Researcher: The target is a K-box domain-containing protein from the oak Quercus lobata, or possibly one domain of it. Where does our 93-residue minibinder sit?

Target: MENGFSSPRSESFPAGLRFSLLMMIQHGSKFLKRCSRSVLMMISYREYLKLKARFESLQQTQRNLLGEDLGPLNTNDLERLERQLDSALKQARSTKCRLIL

Starting binder: GMEEEILEALEEQREFLPKSEDAEEIFEEIKEEHVKELLKFGKEIEEASKKASKKDRRLYKRIFKKAVELVAQWAVIEVHLIVEAKRLFEAAQ

A model of the two together, with the target as the first chain:
């Protein structure tokens, strides 16, 4: 029953949007590799790989956080979850600041 | 209610979107999916809170509010990453 209302491992996230974004990021490296003829194109490929890794990390963090089974958690587990959220918020705000500037 | 709180947090982030003609459309798609996910998470919070101590109920409330804020921050980050990946992909064609 608890897992029937969206197990973290099966359907916690909208699969369609994340799958489409992941496929776009994954397949882009093939095109950049074919077109890389200069230092500028190699820099673009390297930046693309960084973007891919960042996006995949965000997806994994979101799946872990929102997919947590809350039923068996005791107070200590909840306090740990809150600390994880605080850490993730600090990192997200820092990342957002860098992207906007 | 819960949905209004989620929508308000996401809408507060709109001013931080990249200056790209696709940014608004991408954000709307991401927002729609994140609202669904947060509503599901919020329902799980409410169910768990029913059996919880007074201390743990306050903890659950804080956890939900922080999760909403985090997803709102992630949505902006995701739009920036998608727009940049699209730009690099199009430049390679």
């Amino acid at each position: 029953m608890e897992n029937g209302f969206s197990s973290p491992r099966s359907e916690s996230f909208p699969a369609g949007l994340r799958f489409s974004l992941l496929m776009m990021i994954q397949h882009g490296s093939k095109f950049l590799k074919r077109c890389s003829r200069s230092v500028l194109m190699m820099i673009s490929y390297r930046e693309y790989l960084k973007l891919k890794a960042r996006f995949e990390s965000l997806q994994q963090t979101q799946r872990n956080l929102l997919g947590e089974d809350l039923g068996p958690l005791n107070t200590n587990d909840l306090e740990r979850l809150e600390r994880q959220l605080d850490s993730a918020l600090k990192q997200a705000r820092s990342t957002k600041c860098r992207l906007i500037l | 209610g819960m949905e209004e709180e989620i929508l308000e947090a996401l809408e507060e982030q709109r001013e931080f979107l990249p200056k790209s003609e696709d940014a608004e459309e991408i954000f709307e798609e991401i927002k729609e999916e994140h609202v669904k996910e947060l509503l599901k998470f919020g329902k799980e919070i409410e169910e768990a809170s029913k059996k919880a101590s007074k201390k743990d109920r306050r903890l659950y409330k804080r956890i939900f509010k922080k999760a909403v804020e985090l997803v709102a921050q992630w949505a902006v980050i995701e739009v920036h990453l998608i727009v940049e990946a699209k730009r690099l992909f199009e430049a390679a064609q």

Modeller: On a mostly helical site, where the target's leucines are flanked by charged residues such as Glu82 and Lys96. Every structure and outcome here is computed, with no experimental confirmation.

Researcher: The first trial is Glu33→Lys, in the binder's second helix. Would I order it for better binding?

Modeller: Predicted binding is about the same. Glu33 rests against target Pro14, while lysine finds no lasting partner and the pose shifts. That contact seems dispensable.

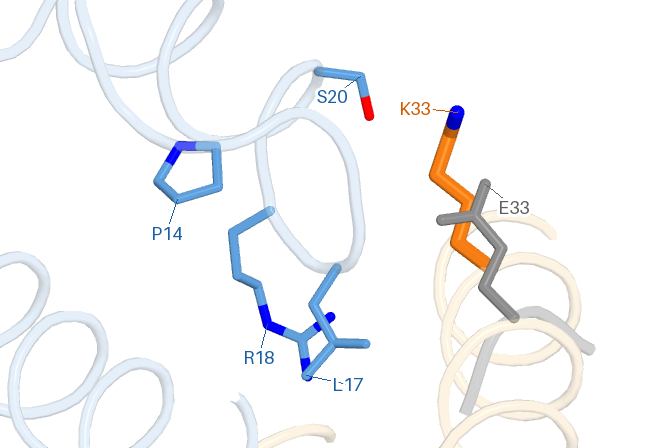
Glu33→Lys near target Pro14 and Arg18, with the old side chain gray, the new one orange and target residues blue. These views use one predicted model apiece and draw its polar contacts as dashes; the description keeps to bonds found in a majority of the models.

Researcher: How would you classify Phe41→Tyr, in the same helix?

Modeller: As affinity-enhancing in the prediction, so it becomes the baseline. Both rings lie against target Leu66 and Leu70. Elsewhere, binder Glu78 gains target Phe55, and binder Leu88 gains target Glu47. The added hydroxyl has no evident partner, so the benefit may be indirect.

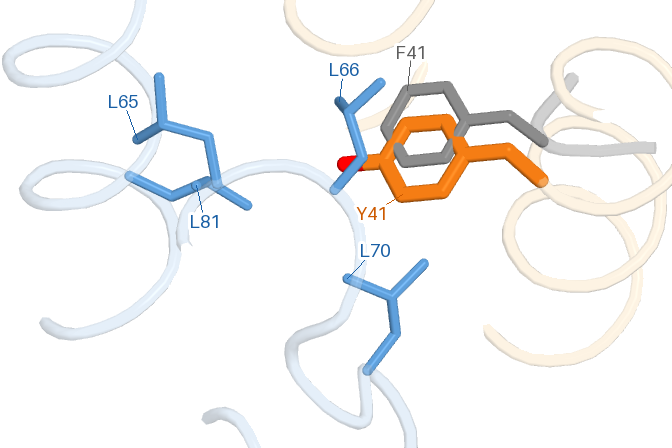
Phe41→Tyr with target Leu66 and Leu70.

Researcher: Does Leu59→Ala, in the third helix, bind more tightly than the baseline?

Modeller: No, just as tightly, as modelled. Alanine keeps target Leu78 but loses target Glu79, as does binder Lys55, whose salt bridge breaks. This edge apparently tolerates trimming.

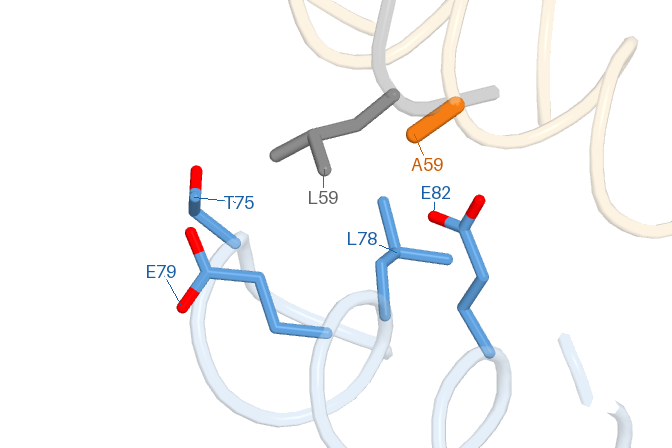
Leu59→Ala with target Leu78 and Glu79.

Researcher: Is Ala48→Tyr, in the second helix, worth ordering?

Modeller: Expect about the same binding. Alanine only grazes target Leu70. Tyrosine reaches target Gly71 and Pro72, and binder Glu44 gains a hydrogen bond to that leucine's backbone. Extra contact here brings no evident benefit.

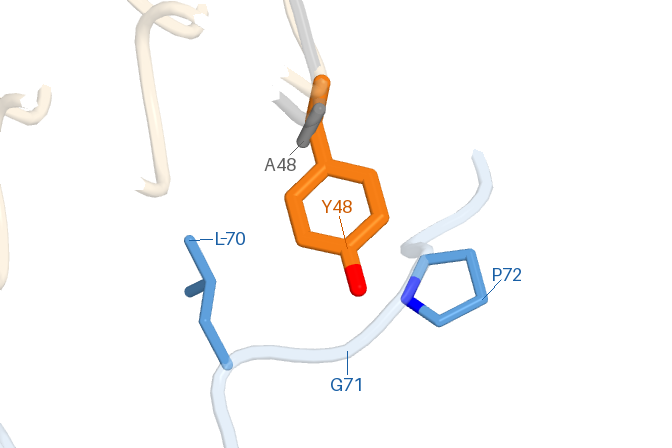
Ala48→Tyr with target Leu70, Gly71 and Pro72.

Researcher: How does Glu37→Ile, also in that helix, classify?

Modeller: Computationally neutral. Glutamate hydrogen-bonds to target Gln62, whereas isoleucine merely brushes it and target Leu66. The bond appears nonessential.

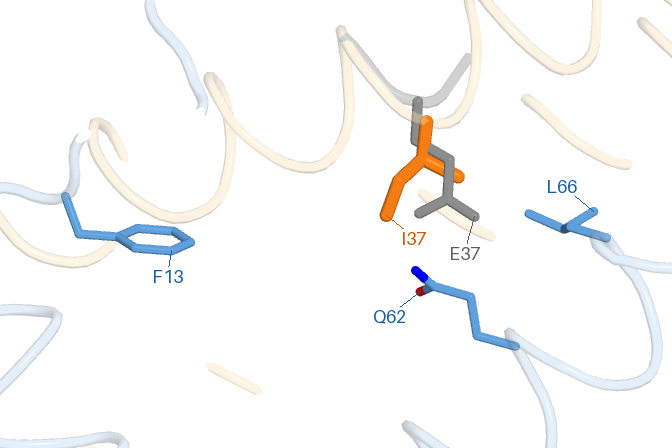
Glu37→Ile with target Gln62 and Leu66.

Researcher: Does Leu88→Asn, late in the third helix, tighten binding?

Modeller: No, it is predicted to bind less tightly. Leucine sits against target Glu47 and Tyr48, while asparagine holds no steady contact. The pose shifts, and binder Trp74 and Ile77 lose target Thr61 and Leu58, respectively. A small polar amide probably cannot replace leucine's nonpolar surface.

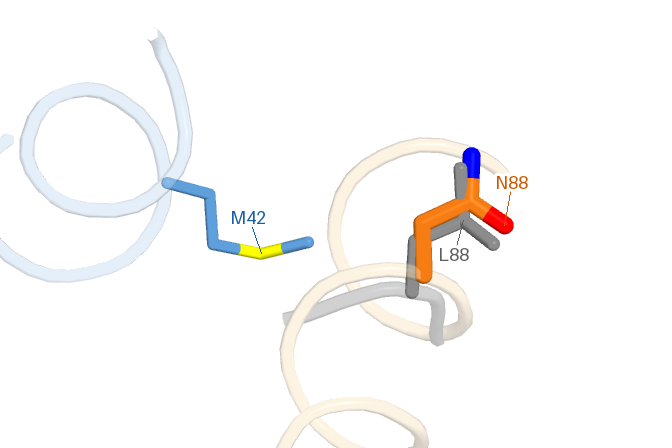
Leu88→Asn near target Met42, with the old binder laid onto the new pose.

Researcher: Should I order Glu78→Asn, midway along that helix?

Modeller: It makes little predicted difference. Glutamate touches target Phe55 and Leu58, and the shorter, uncharged asparagine keeps only Phe55. That seems sufficient.

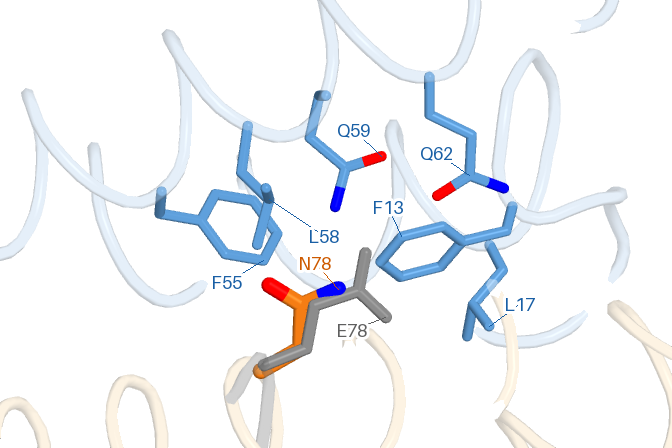
Glu78→Asn with target Phe55 and Leu58.

Researcher: What class is Arg87→Glu, further along?

Modeller: Affinity-enhancing, by prediction, and it is carried forward into the baseline. Neither side chain has a stable target partner, so contacts do not explain the gain. The reversed charge might act at a distance or within the binder.

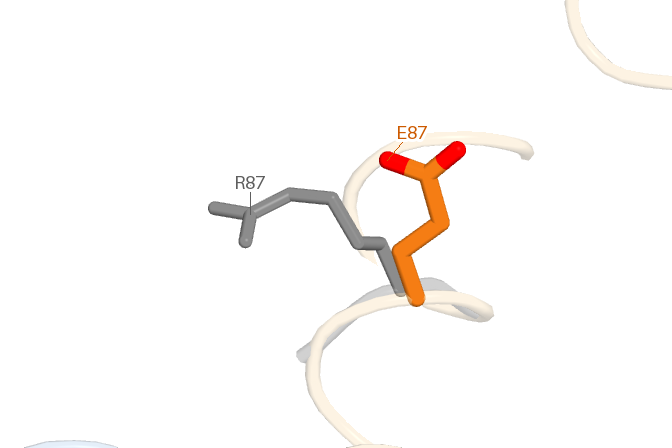
Arg87→Glu, with no target residue close enough to draw.

Researcher: Does Glu78→Asp bind more tightly than this baseline?

Modeller: No, far less tightly in the model. Glutamate here lies against target Phe55 and Leu58 and hydrogen-bonds to target Gln59. Aspartate scarcely reaches Leu58, and binder Ile77 and Ile82 also lose contact with that hydrophobic patch. Asparagine is similarly short yet tolerated, albeit on the earlier baseline, so the trouble may be a charge held too close to nonpolar surface.

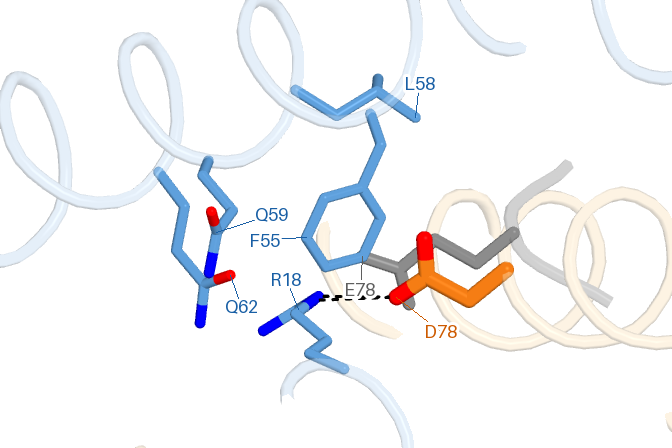
Glu78→Asp with target Phe55, Leu58 and Gln59.

Researcher: Would you order Tyr41→His?

Modeller: No, predicted binding drops sharply. Histidine keeps target Leu66 but loses target Leu70. The pose shifts, and binder Glu78 loses its hydrogen bond to target Gln59. Compared with phenylalanine or tyrosine, this smaller, more polar ring probably covers the leucines poorly.

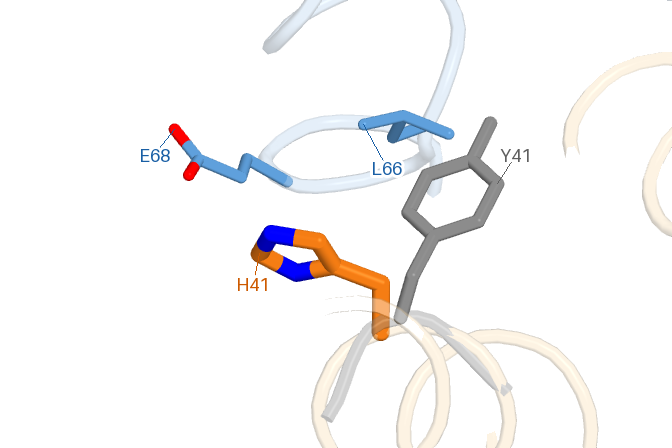
Tyr41→His near target Leu66 and Glu68, with the old binder laid onto the new pose.

Researcher: How would you classify Leu88→Arg?

Modeller: As strongly affinity-reducing in the prediction. Leucine nestles against target Ser44, Glu47 and Tyr48, but arginine only skims target Met42 and Ile43 in a shifted pose. The distant salt bridge from binder Lys55 to target Glu79 goes too. Together with asparagine, this suggests the position needs a nonpolar side chain.

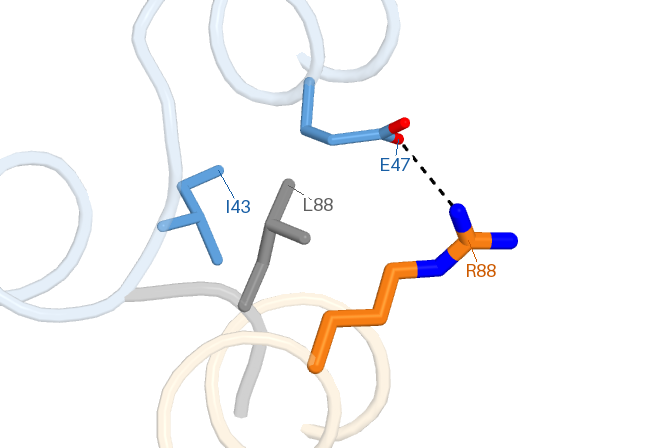
Leu88→Arg near target Ile43 and Glu47, with the old binder laid onto the new pose.

Researcher: Does Leu70→Phe, in the binder's third helix, bind more tightly?

Modeller: No, it is expected to bind far less tightly. Phenylalanine retains leucine's partners, target Ala88 and Leu89, and adds target Leu58, Thr61, Gln62 and Ala92. But the pose shifts, and binder Trp74 trades target Thr61 and Leu65 for Phe55 and Gln59. The ring may be too bulky, displacing its neighbors despite touching more.

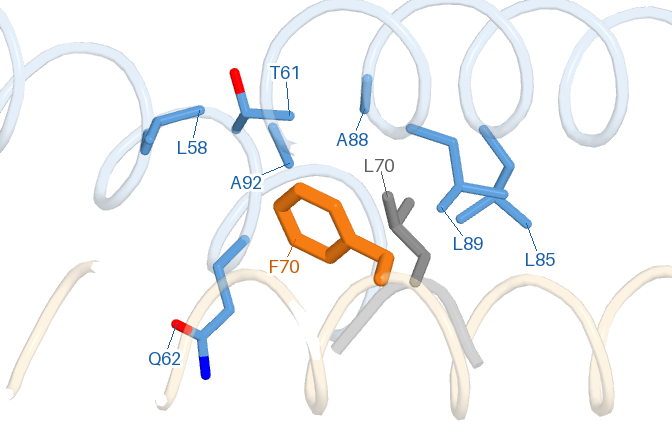
Leu70→Phe with target Leu58, Gln62, Ala88 and Leu89.

Researcher: Is Trp74→Leu, one turn along, one to order?

Modeller: Yes, predicted binding improves, making it the baseline. Leucine keeps target Leu58 and Gln62, gives up target Thr61 and Leu65, and adds target Phe55. The pose shifts, bringing binder Asp22 and Glu29 against target Leu17, with Glu29 hydrogen-bonding to its backbone. Binder Tyr41 loses target Leu70, and binder Glu78 its bond to target Gln59. Less bulk plausibly lets the second helix settle onto this additional surface.

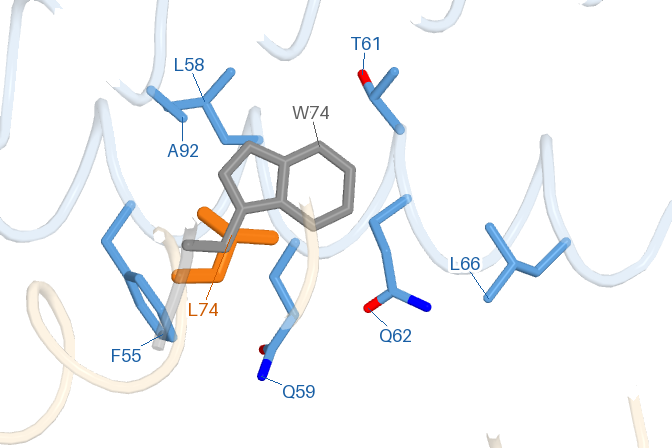
Trp74→Leu with target Phe55, Leu58, Thr61 and Gln62.

Researcher: Where does Glu25→His, in the second helix, fall?

Modeller: It is predicted to be neutral. The side chain swaps target Leu17 for Phe13, and binder Asp22 also loses Leu17, while binder Glu37 gains a hydrogen bond to target Gln62. These exchanges may cancel.

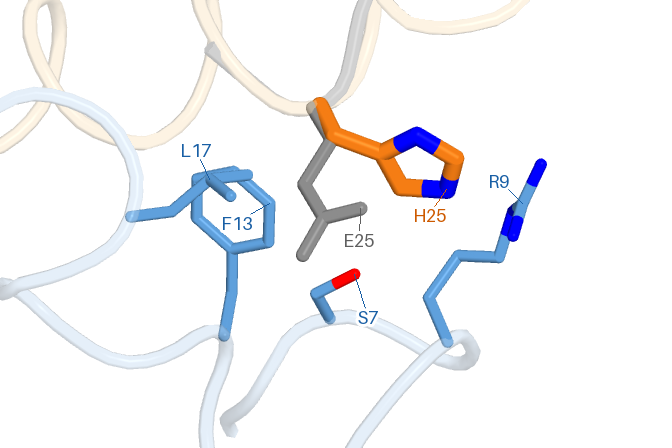
Glu25→His with target Phe13 and Leu17.

Researcher: Is binding tighter with Gln73→Asn, in the third helix?

Modeller: No, just as tight in the model. The shorter amide loses target Arg93 but still hydrogen-bonds to target Lys96, which may be what matters.

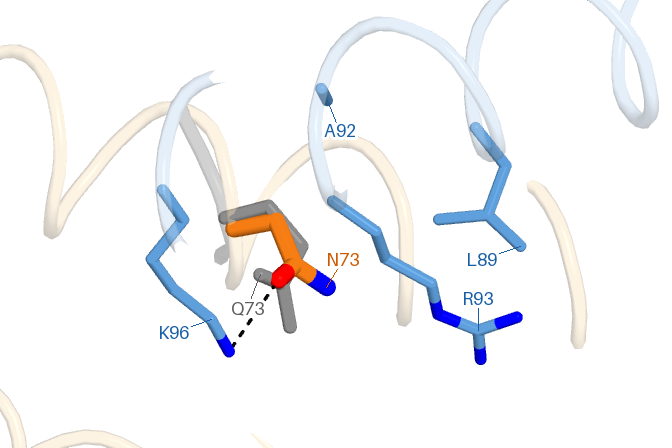
Gln73→Asn with target Arg93 and Lys96.

Researcher: Should I order Ala92→Tyr, near the binder's C-terminus?

Modeller: Expect about the same binding. Alanine touches target Arg34. Tyrosine meets target Phe31 instead, but binder Phe89 loses that contact, so one ring seemingly substitutes for another.

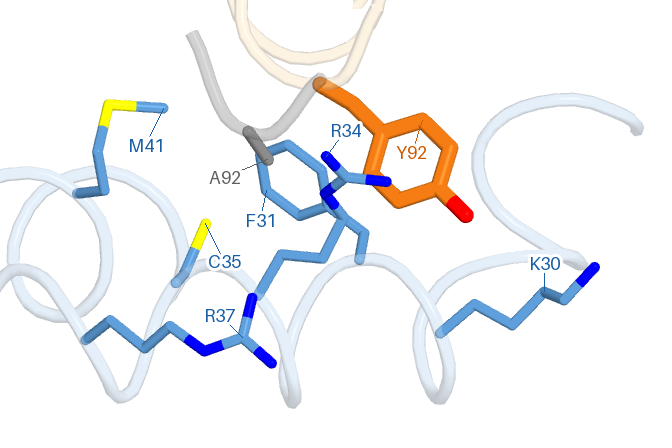
Ala92→Tyr with target Phe31 and Arg34.

Researcher: And how do you classify Ala67→Leu, in the third helix?

Modeller: As affinity-reducing, by prediction. Leucine keeps alanine's contact with target Leu66 and adds target Leu85. Despite some gains elsewhere, binder Ala48, Arg62 and Gln73 lose packing against target Leu70, Glu82 and Arg93, respectively. The larger side chain may crowd a snug spot.

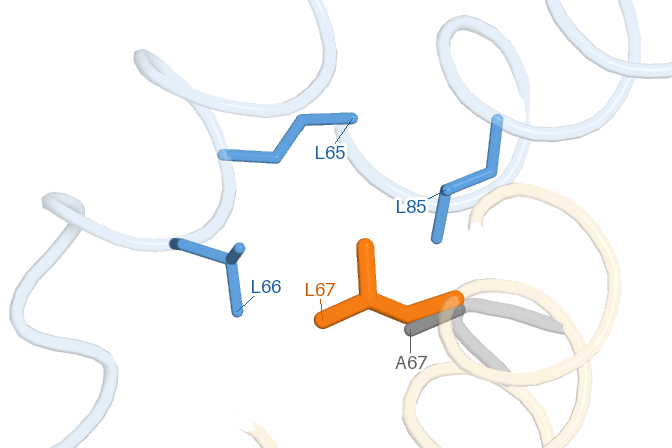
Ala67→Leu with target Leu66 and Leu85.

Researcher: Which design is best overall?

Modeller: The one carrying the replacements Phe41→Tyr, Arg87→Glu and Trp74→Leu. It is predicted to bind far better than the start, with a confidently modelled interface.

Final binder: GMEEEILEALEEQREFLPKSEDAEEIFEEIKEEHVKELLKYGKEIEEASKKASKKDRRLYKRIFKKAVELVAQLAVIEVHLIVEAKELFEAAQ

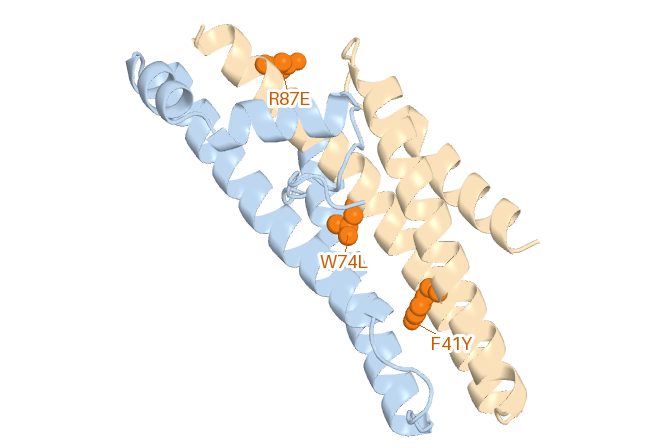
The final complex, with the target pale blue, the binder pale orange and side chains that differ from the start as orange spheres.

Researcher: What does this target want from a binder?

Modeller: The predictions favor a nonpolar face of moderate bulk along the binder's third helix: leucine at 70 against target Ala88 and Leu89, at 74 against target Phe55 and Leu58, and at 88 against target Tyr48. They also favor alanine at binder position 67, tyrosine at 41 against target Leu66, and glutamate at 87, for unclear reasons.

Binder Ile63 and Ile77 extend that face, while binder Arg62 and Lys66 pair with target Glu82, and binder Glu33 and Glu78 with target Arg18. The trials do not test these final contacts individually.

The predictions argue against extra bulk at binder positions 67, 70 and 74, polar side chains at 88, histidine at 41 and aspartate at 78. A side chain that fits appears to matter more than one that touches more of the target.